# Side-chain swaps in a minibinder against a bacterial acyltransferase

The starting design is a 75-residue, three-helix minibinder with no well-defined position on its target, a bacterial acyltransferase.

Target: MKTVFTSIYRAISRFQSSNISRGKGVKIAKSAILDTSGGGCIRIGNNTVVLHGAILGSRGGTITIGSHCSINPYCLLFGHGNLTIGNDVRIAAGTTIIPANHVYSDPHKLIRQQGLTTLGITIEDDVWIGAGAKILDGVTIAKGCVIGAGAVVTHSTEPYGVYTGVPAVKIKDRAMQ

Starting design: SDDELLREIAAAIREFARNNGNELTPEERRMLEEFVAEKLEYYRERGEMDDIEAVAEDIAFRFFAELRAYRRRRQ

All structures and outcomes here are computed, and none has been tested in the laboratory. Each candidate applies its swaps to the best design so far.

## A12L and A56E

Two binder alanines change, A12 in helix 1 to leucine and A56 in helix 3 to glutamate. Neither has assignable contacts. Predicted affinity decreases. The binder remains unplaced, so contacts offer no explanation.

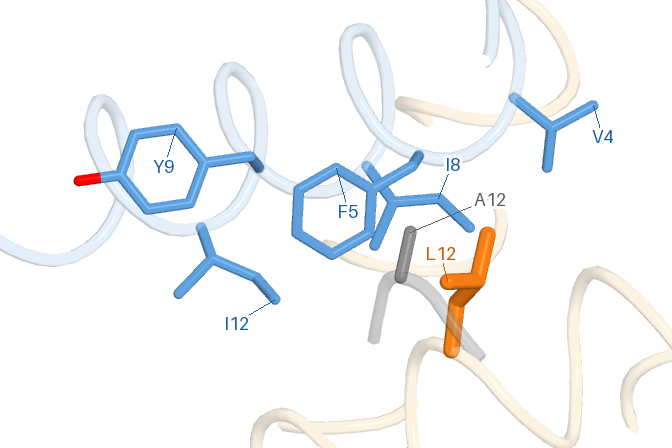
A12L, with the old side chain in gray, the new one in orange and target V4, F5, I8, Y9 and I12 in blue. These views use one predicted model apiece and draw its polar contacts as dashes; a bond that most other predictions lack is treated as absent in the text.

## A12I, F16H and F61I

This candidate enlarges A12 and replaces phenylalanines in helices 1 and 3, all without known partners. It is a poorer predicted binder than the start, and its position is still uncertain.

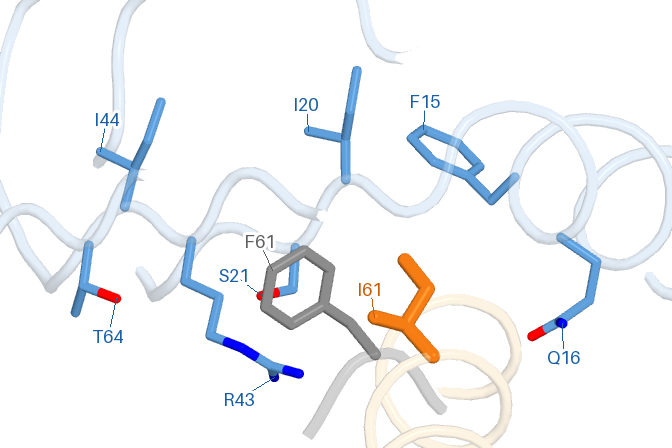
F61I with target F15, Q16, R43 and T64.

## A11I and D51M

Larger hydrophobic side chains replace A11 in helix 1 and D51 in a binder loop. The pair is predicted to be harmful, and no reliable interface emerges.

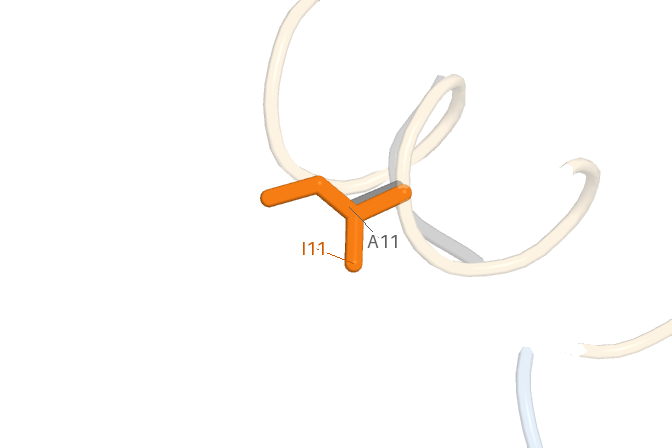
A11I, with the old binder laid onto the new pose and no target residue near enough to draw.

## Y43N and A56W

Still on the starting design, helix 2 loses an aromatic ring and helix 3 gains one. The result is expected to be a weaker binder, again without a settled position to interpret.

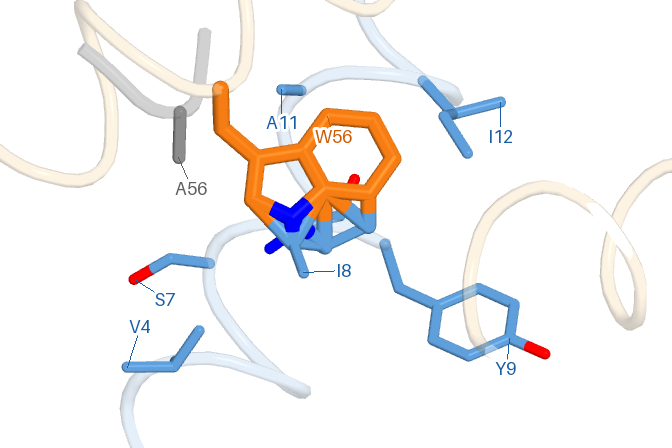
A56W with target S7, I8, A11 and I12.

## D50E and E57L

The binder's loop residue D50 lengthens to glutamate, and E57 in helix 3 becomes leucine. Neither has established contacts. Predicted affinity increases greatly, and both swaps are carried forward.

The binder now takes a definite position, with L57 against A11, I12 and F15 of the target's N-terminal helix. E50 makes no lasting contact. Leucine probably suits this nonpolar patch because glutamate is costly to bury there, although neither swap is tested alone.

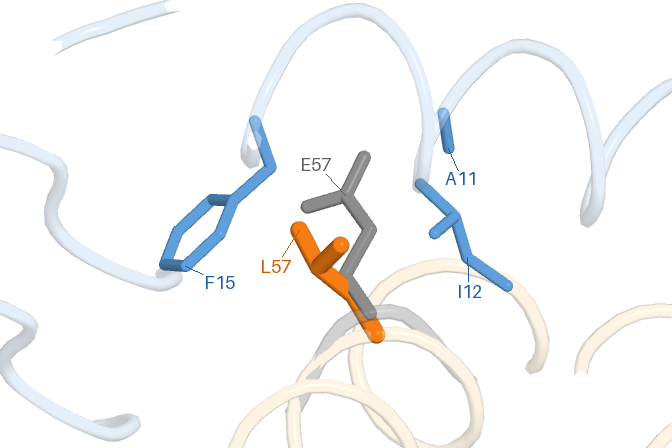
E57L with target A11, I12 and F15.

## E8L, I9Y and A69R

In helix 1, E8 rests on target V4 and I9 grazes target I8, while A69 in helix 3 has no steady partner. Swapping all three gives a much poorer predicted binder.

L8 touches target M1 and V4, Y9 lies against target I8, and R69 hydrogen-bonds to target T122. Some packing is added elsewhere, but hydrogen bonds from binder Y43 to target N46 and from binder E53 to target S7 disappear. The new side chains may shift the binder at the expense of existing interactions.

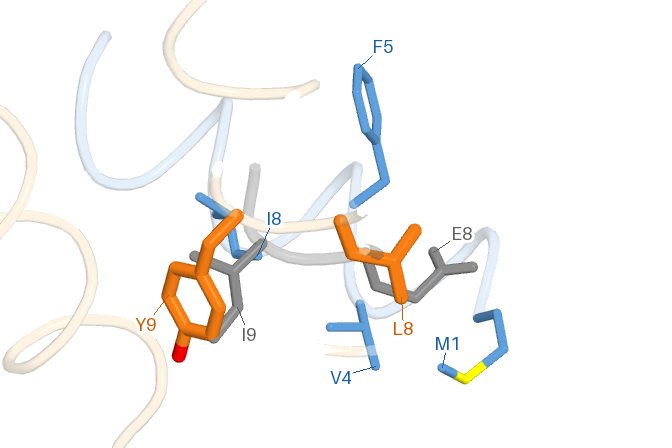
E8L and I9Y with target M1, V4, F5 and I8.

## Y43W and R62M

Y43 in helix 2 hydrogen-bonds to target N46 and S67. R62 in helix 3 lies over target G66 and G86 and hydrogen-bonds to N87. Replacing them with tryptophan and methionine is predicted to be helpful, and both swaps are kept.

W43 now sits against target S67 and H68, and M62 against target T64 and G66. A close approach of like charges, binder E38 and target D125, also disappears. Packing and reduced repulsion plausibly outweigh the lost hydrogen bonds.

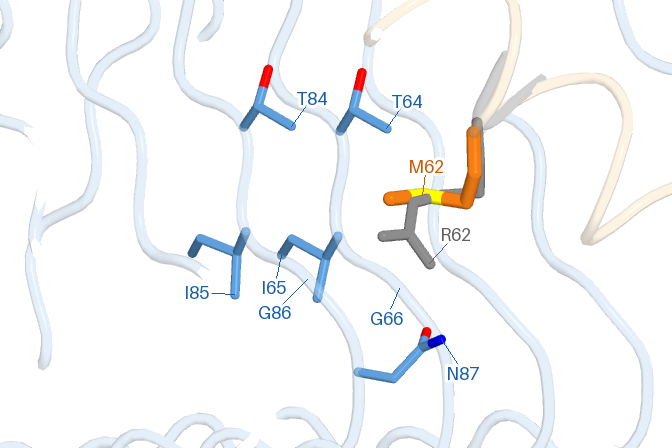
R62M with target T64, G66, G86 and N87.

## F61S and A69R

Both swaps lie in helix 3, where F61 touches target F15, R43, G45 and T64 and A69 has no regular contact. Predicted affinity increases, making this the best design so far.

S61 retains only the contact with target F15. R69 rests on target T122 and hydrogen-bonds to it, and binder R72 reaches target L119. A smaller residue at 61 may let the helix settle while arginine secures its far end, but their contributions are not separated.

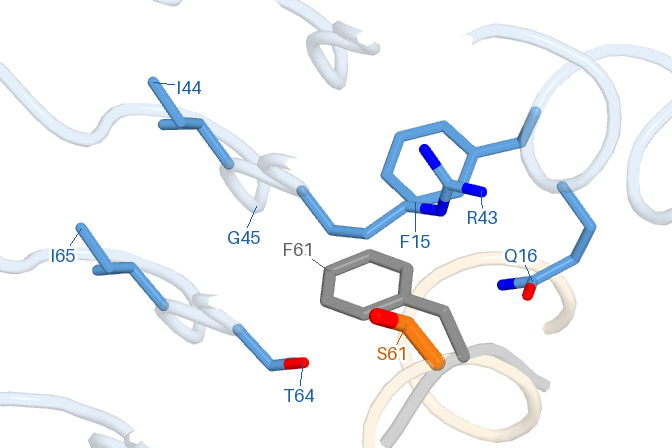
F61S with target F15, R43, G45 and T64.

## E8L and I9Y

These helix 1 swaps return on the updated design, where E8 contacts target V4 and I9 brushes target I8. The candidate is expected to be a weaker binder.

L8 again adds target M1, and Y9 leans on target I8. Binder Y42 and D51 gain contacts, but W43 loses target S67 and H68, and binder R46 also loses H68. Extra bulk on helix 1 may disturb the seating of helix 2.

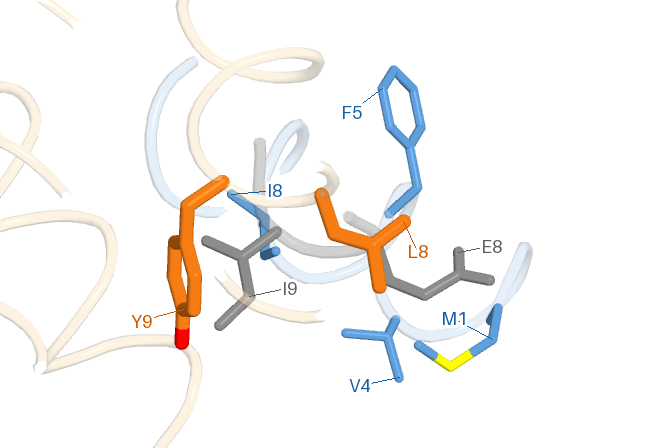
E8L and I9Y beside target M1, V4, F5 and I8.

## D3E, E8L and N19D

All three sites are in helix 1. D3 has no stable partner, E8 touches target V4, and N19 hydrogen-bonds to target Y9. This candidate is a better predicted binder, and its swaps are retained.

Each new residue behaves much like its predecessor, and binder R72 loses target L119, so contacts do not explain the gain. Leucine may suit the nonpolar valine better, and aspartate may accept a stronger hydrogen bond. The result also suggests that I9Y was the liability in the earlier E8L candidates.

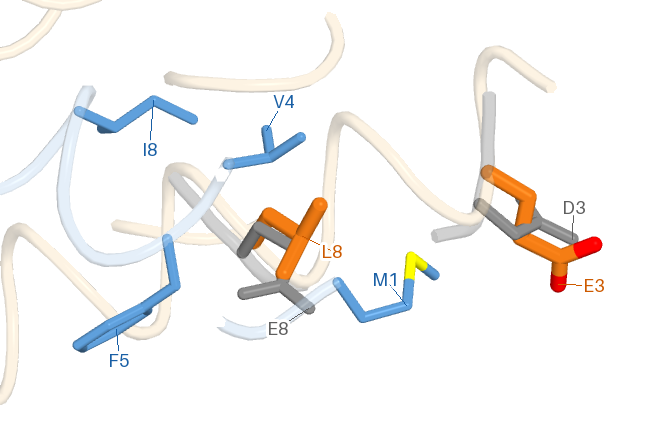
E8L and D3E with target M1, V4, F5 and I8.

## L8N and Y42F

L8 covers target V4, while Y42 in helix 2 lies against target N87 and D88 and hydrogen-bonds to D88. With asparagine and phenylalanine in their places, predicted affinity decreases sharply.

The binder can no longer be placed reliably. Phenylalanine lacks the hydroxyl for that hydrogen bond, and polar asparagine is a poor match for valine, so either swap could be responsible.

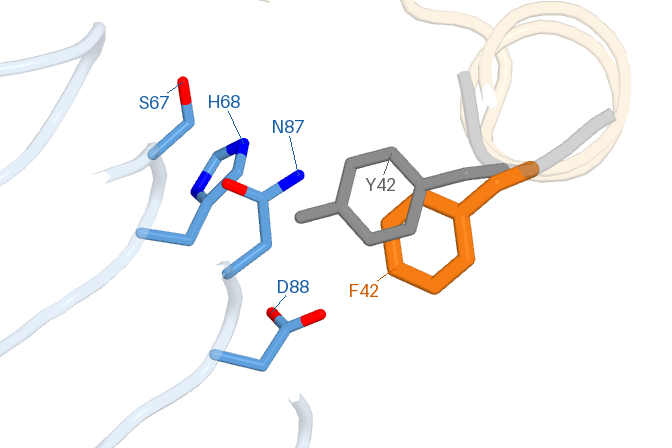
Y42F laid onto the earlier design's pose, with target S67, H68, N87 and D88.

## S61I and R69A

S61 touches target F15, and R69 rests on target T122. Changing them to isoleucine and alanine is predicted to be harmful.

I61 gains no partner beyond target F15, and A69 loses contact. Binder D58 adds a hydrogen bond to target N87, but binder Y42, R46 and E53 each lose packing. The missing arginine is a plausible cause, though the branched isoleucine may also contribute.

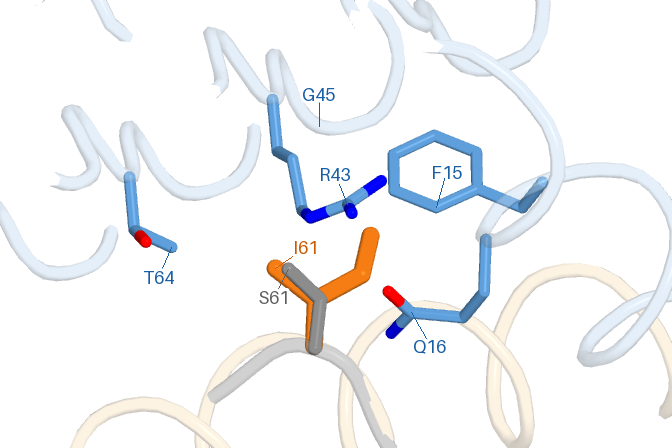
S61I with target F15, Q16, R43 and T64.

## A60M and A65L

Two helix 3 alanines grow: A60, which faces target I12, and A65, which faces target T64 and T84. The candidate is expected to be a far weaker binder and has no dependable position. At least one site probably lacks room for a larger side chain.

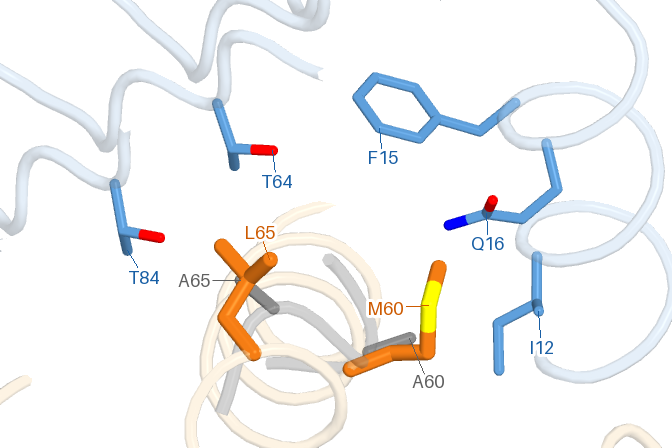
A65L and A60M with target I12, T64 and T84.

## A56E and R69Y

A56, against target I8, becomes glutamate, and R69, against target T122, becomes tyrosine. Predicted affinity decreases substantially.

E56 still meets target I8, while Y69 only skims target T122 and T140. Binder L8 and L57 gain packing, but binder E53 loses its hydrogen bond to target S7. A charge beside isoleucine and a looser fit at 69 could both be costly.

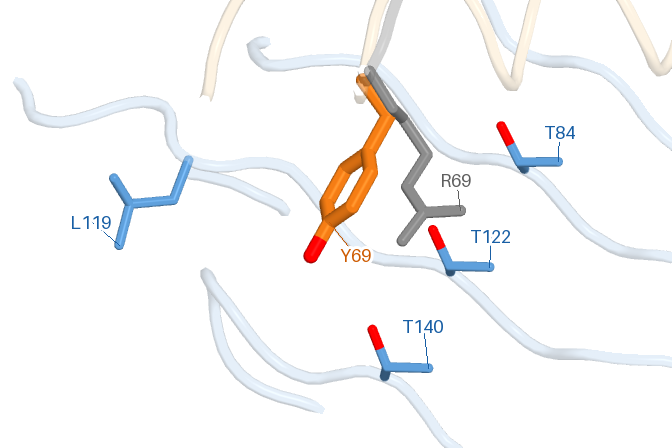
R69Y with target T84, L119, T122 and T140.

## K39A and D58T

K39 in helix 2 forms a salt bridge with target D125, and D58 in helix 3 hydrogen-bonds to target S67. The two swaps are predicted to be very harmful, and the binder's position becomes uncertain. Alanine cannot form the salt bridge and threonine may not reproduce the hydrogen bond, suggesting that one or both links help locate the binder.

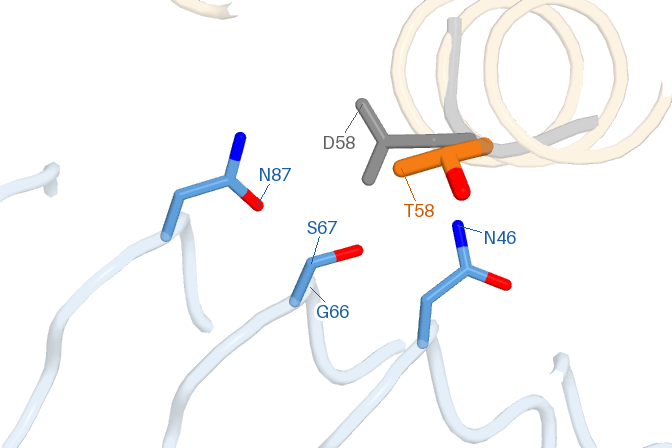
D58T laid onto the earlier design's pose, with target N46, G66, S67 and N87.

## L57F and R69A

L57, now resting on target F15, becomes phenylalanine, and R69, on target T122, becomes alanine. This is a much poorer predicted binder.

F57 instead contacts target R14, S21, R22 and G23, and A69 has no steady partner. Binder M62 loses target T64 and G66, and binder F64 loses target Q16. The ring may fit the leucine's site badly and displace helix 3, with the loss of arginine possibly adding to the cost.

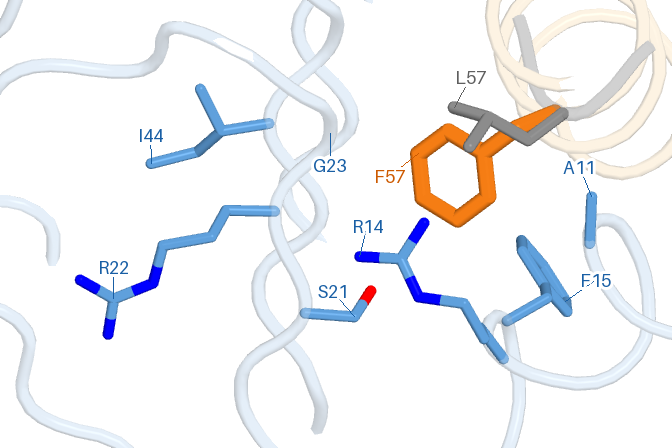
L57F with target R14, F15, S21, R22 and G23.

## The resulting design and its interface

The best design overall carries D3E, E8L, N19D, Y43W, D50E, E57L, F61S, R62M and A69R, and is a far better predicted binder than the start.

Final design: SDEELLRLIAAAIREFARDNGNELTPEERRMLEEFVAEKLEYWRERGEMEDIEAVALDIASMFFAELRRYRRRRQ

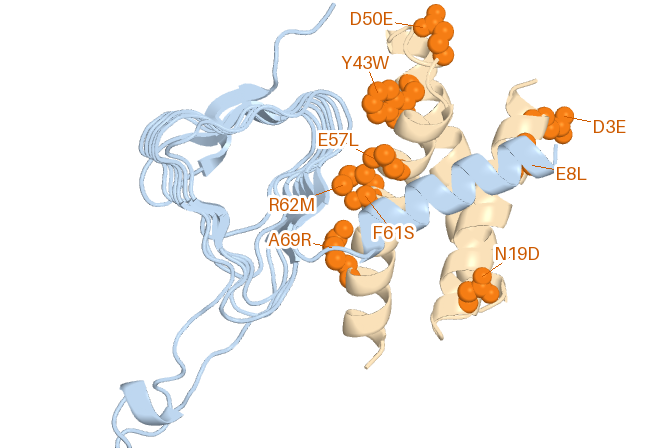
The final complex, with the target pale blue, the binder pale orange and side chains that differ from the start as orange spheres.

Because swaps come in groups, preferences at single positions are inferences. Along the target's N-terminal helix, the predictions favor nonpolar cover: binder L8 on target V4, binder A12 and F16 around target Y9, and binder A56, A60 and L57 on target I8, I12 and F15, respectively. Binder D19 adds a hydrogen bond to target Y9.

On the target's loops and strands, they favor matched polar partners, with binder K39, Y42 and D58 meeting target D125, D88 and S67. Beside these, a broad aromatic at binder position 43 covers target S67 and H68, a flexible methionine at 62 lies on target T64 and G66, and a long arginine at 69 reaches target T122.

The predictions also favor keeping binder positions 56, 60, 61 and 65 small. They argue against tyrosine at 9, glutamate or phenylalanine at 57, and removing the polar links. Added local contact is worth little when it comes with losses elsewhere in the interface.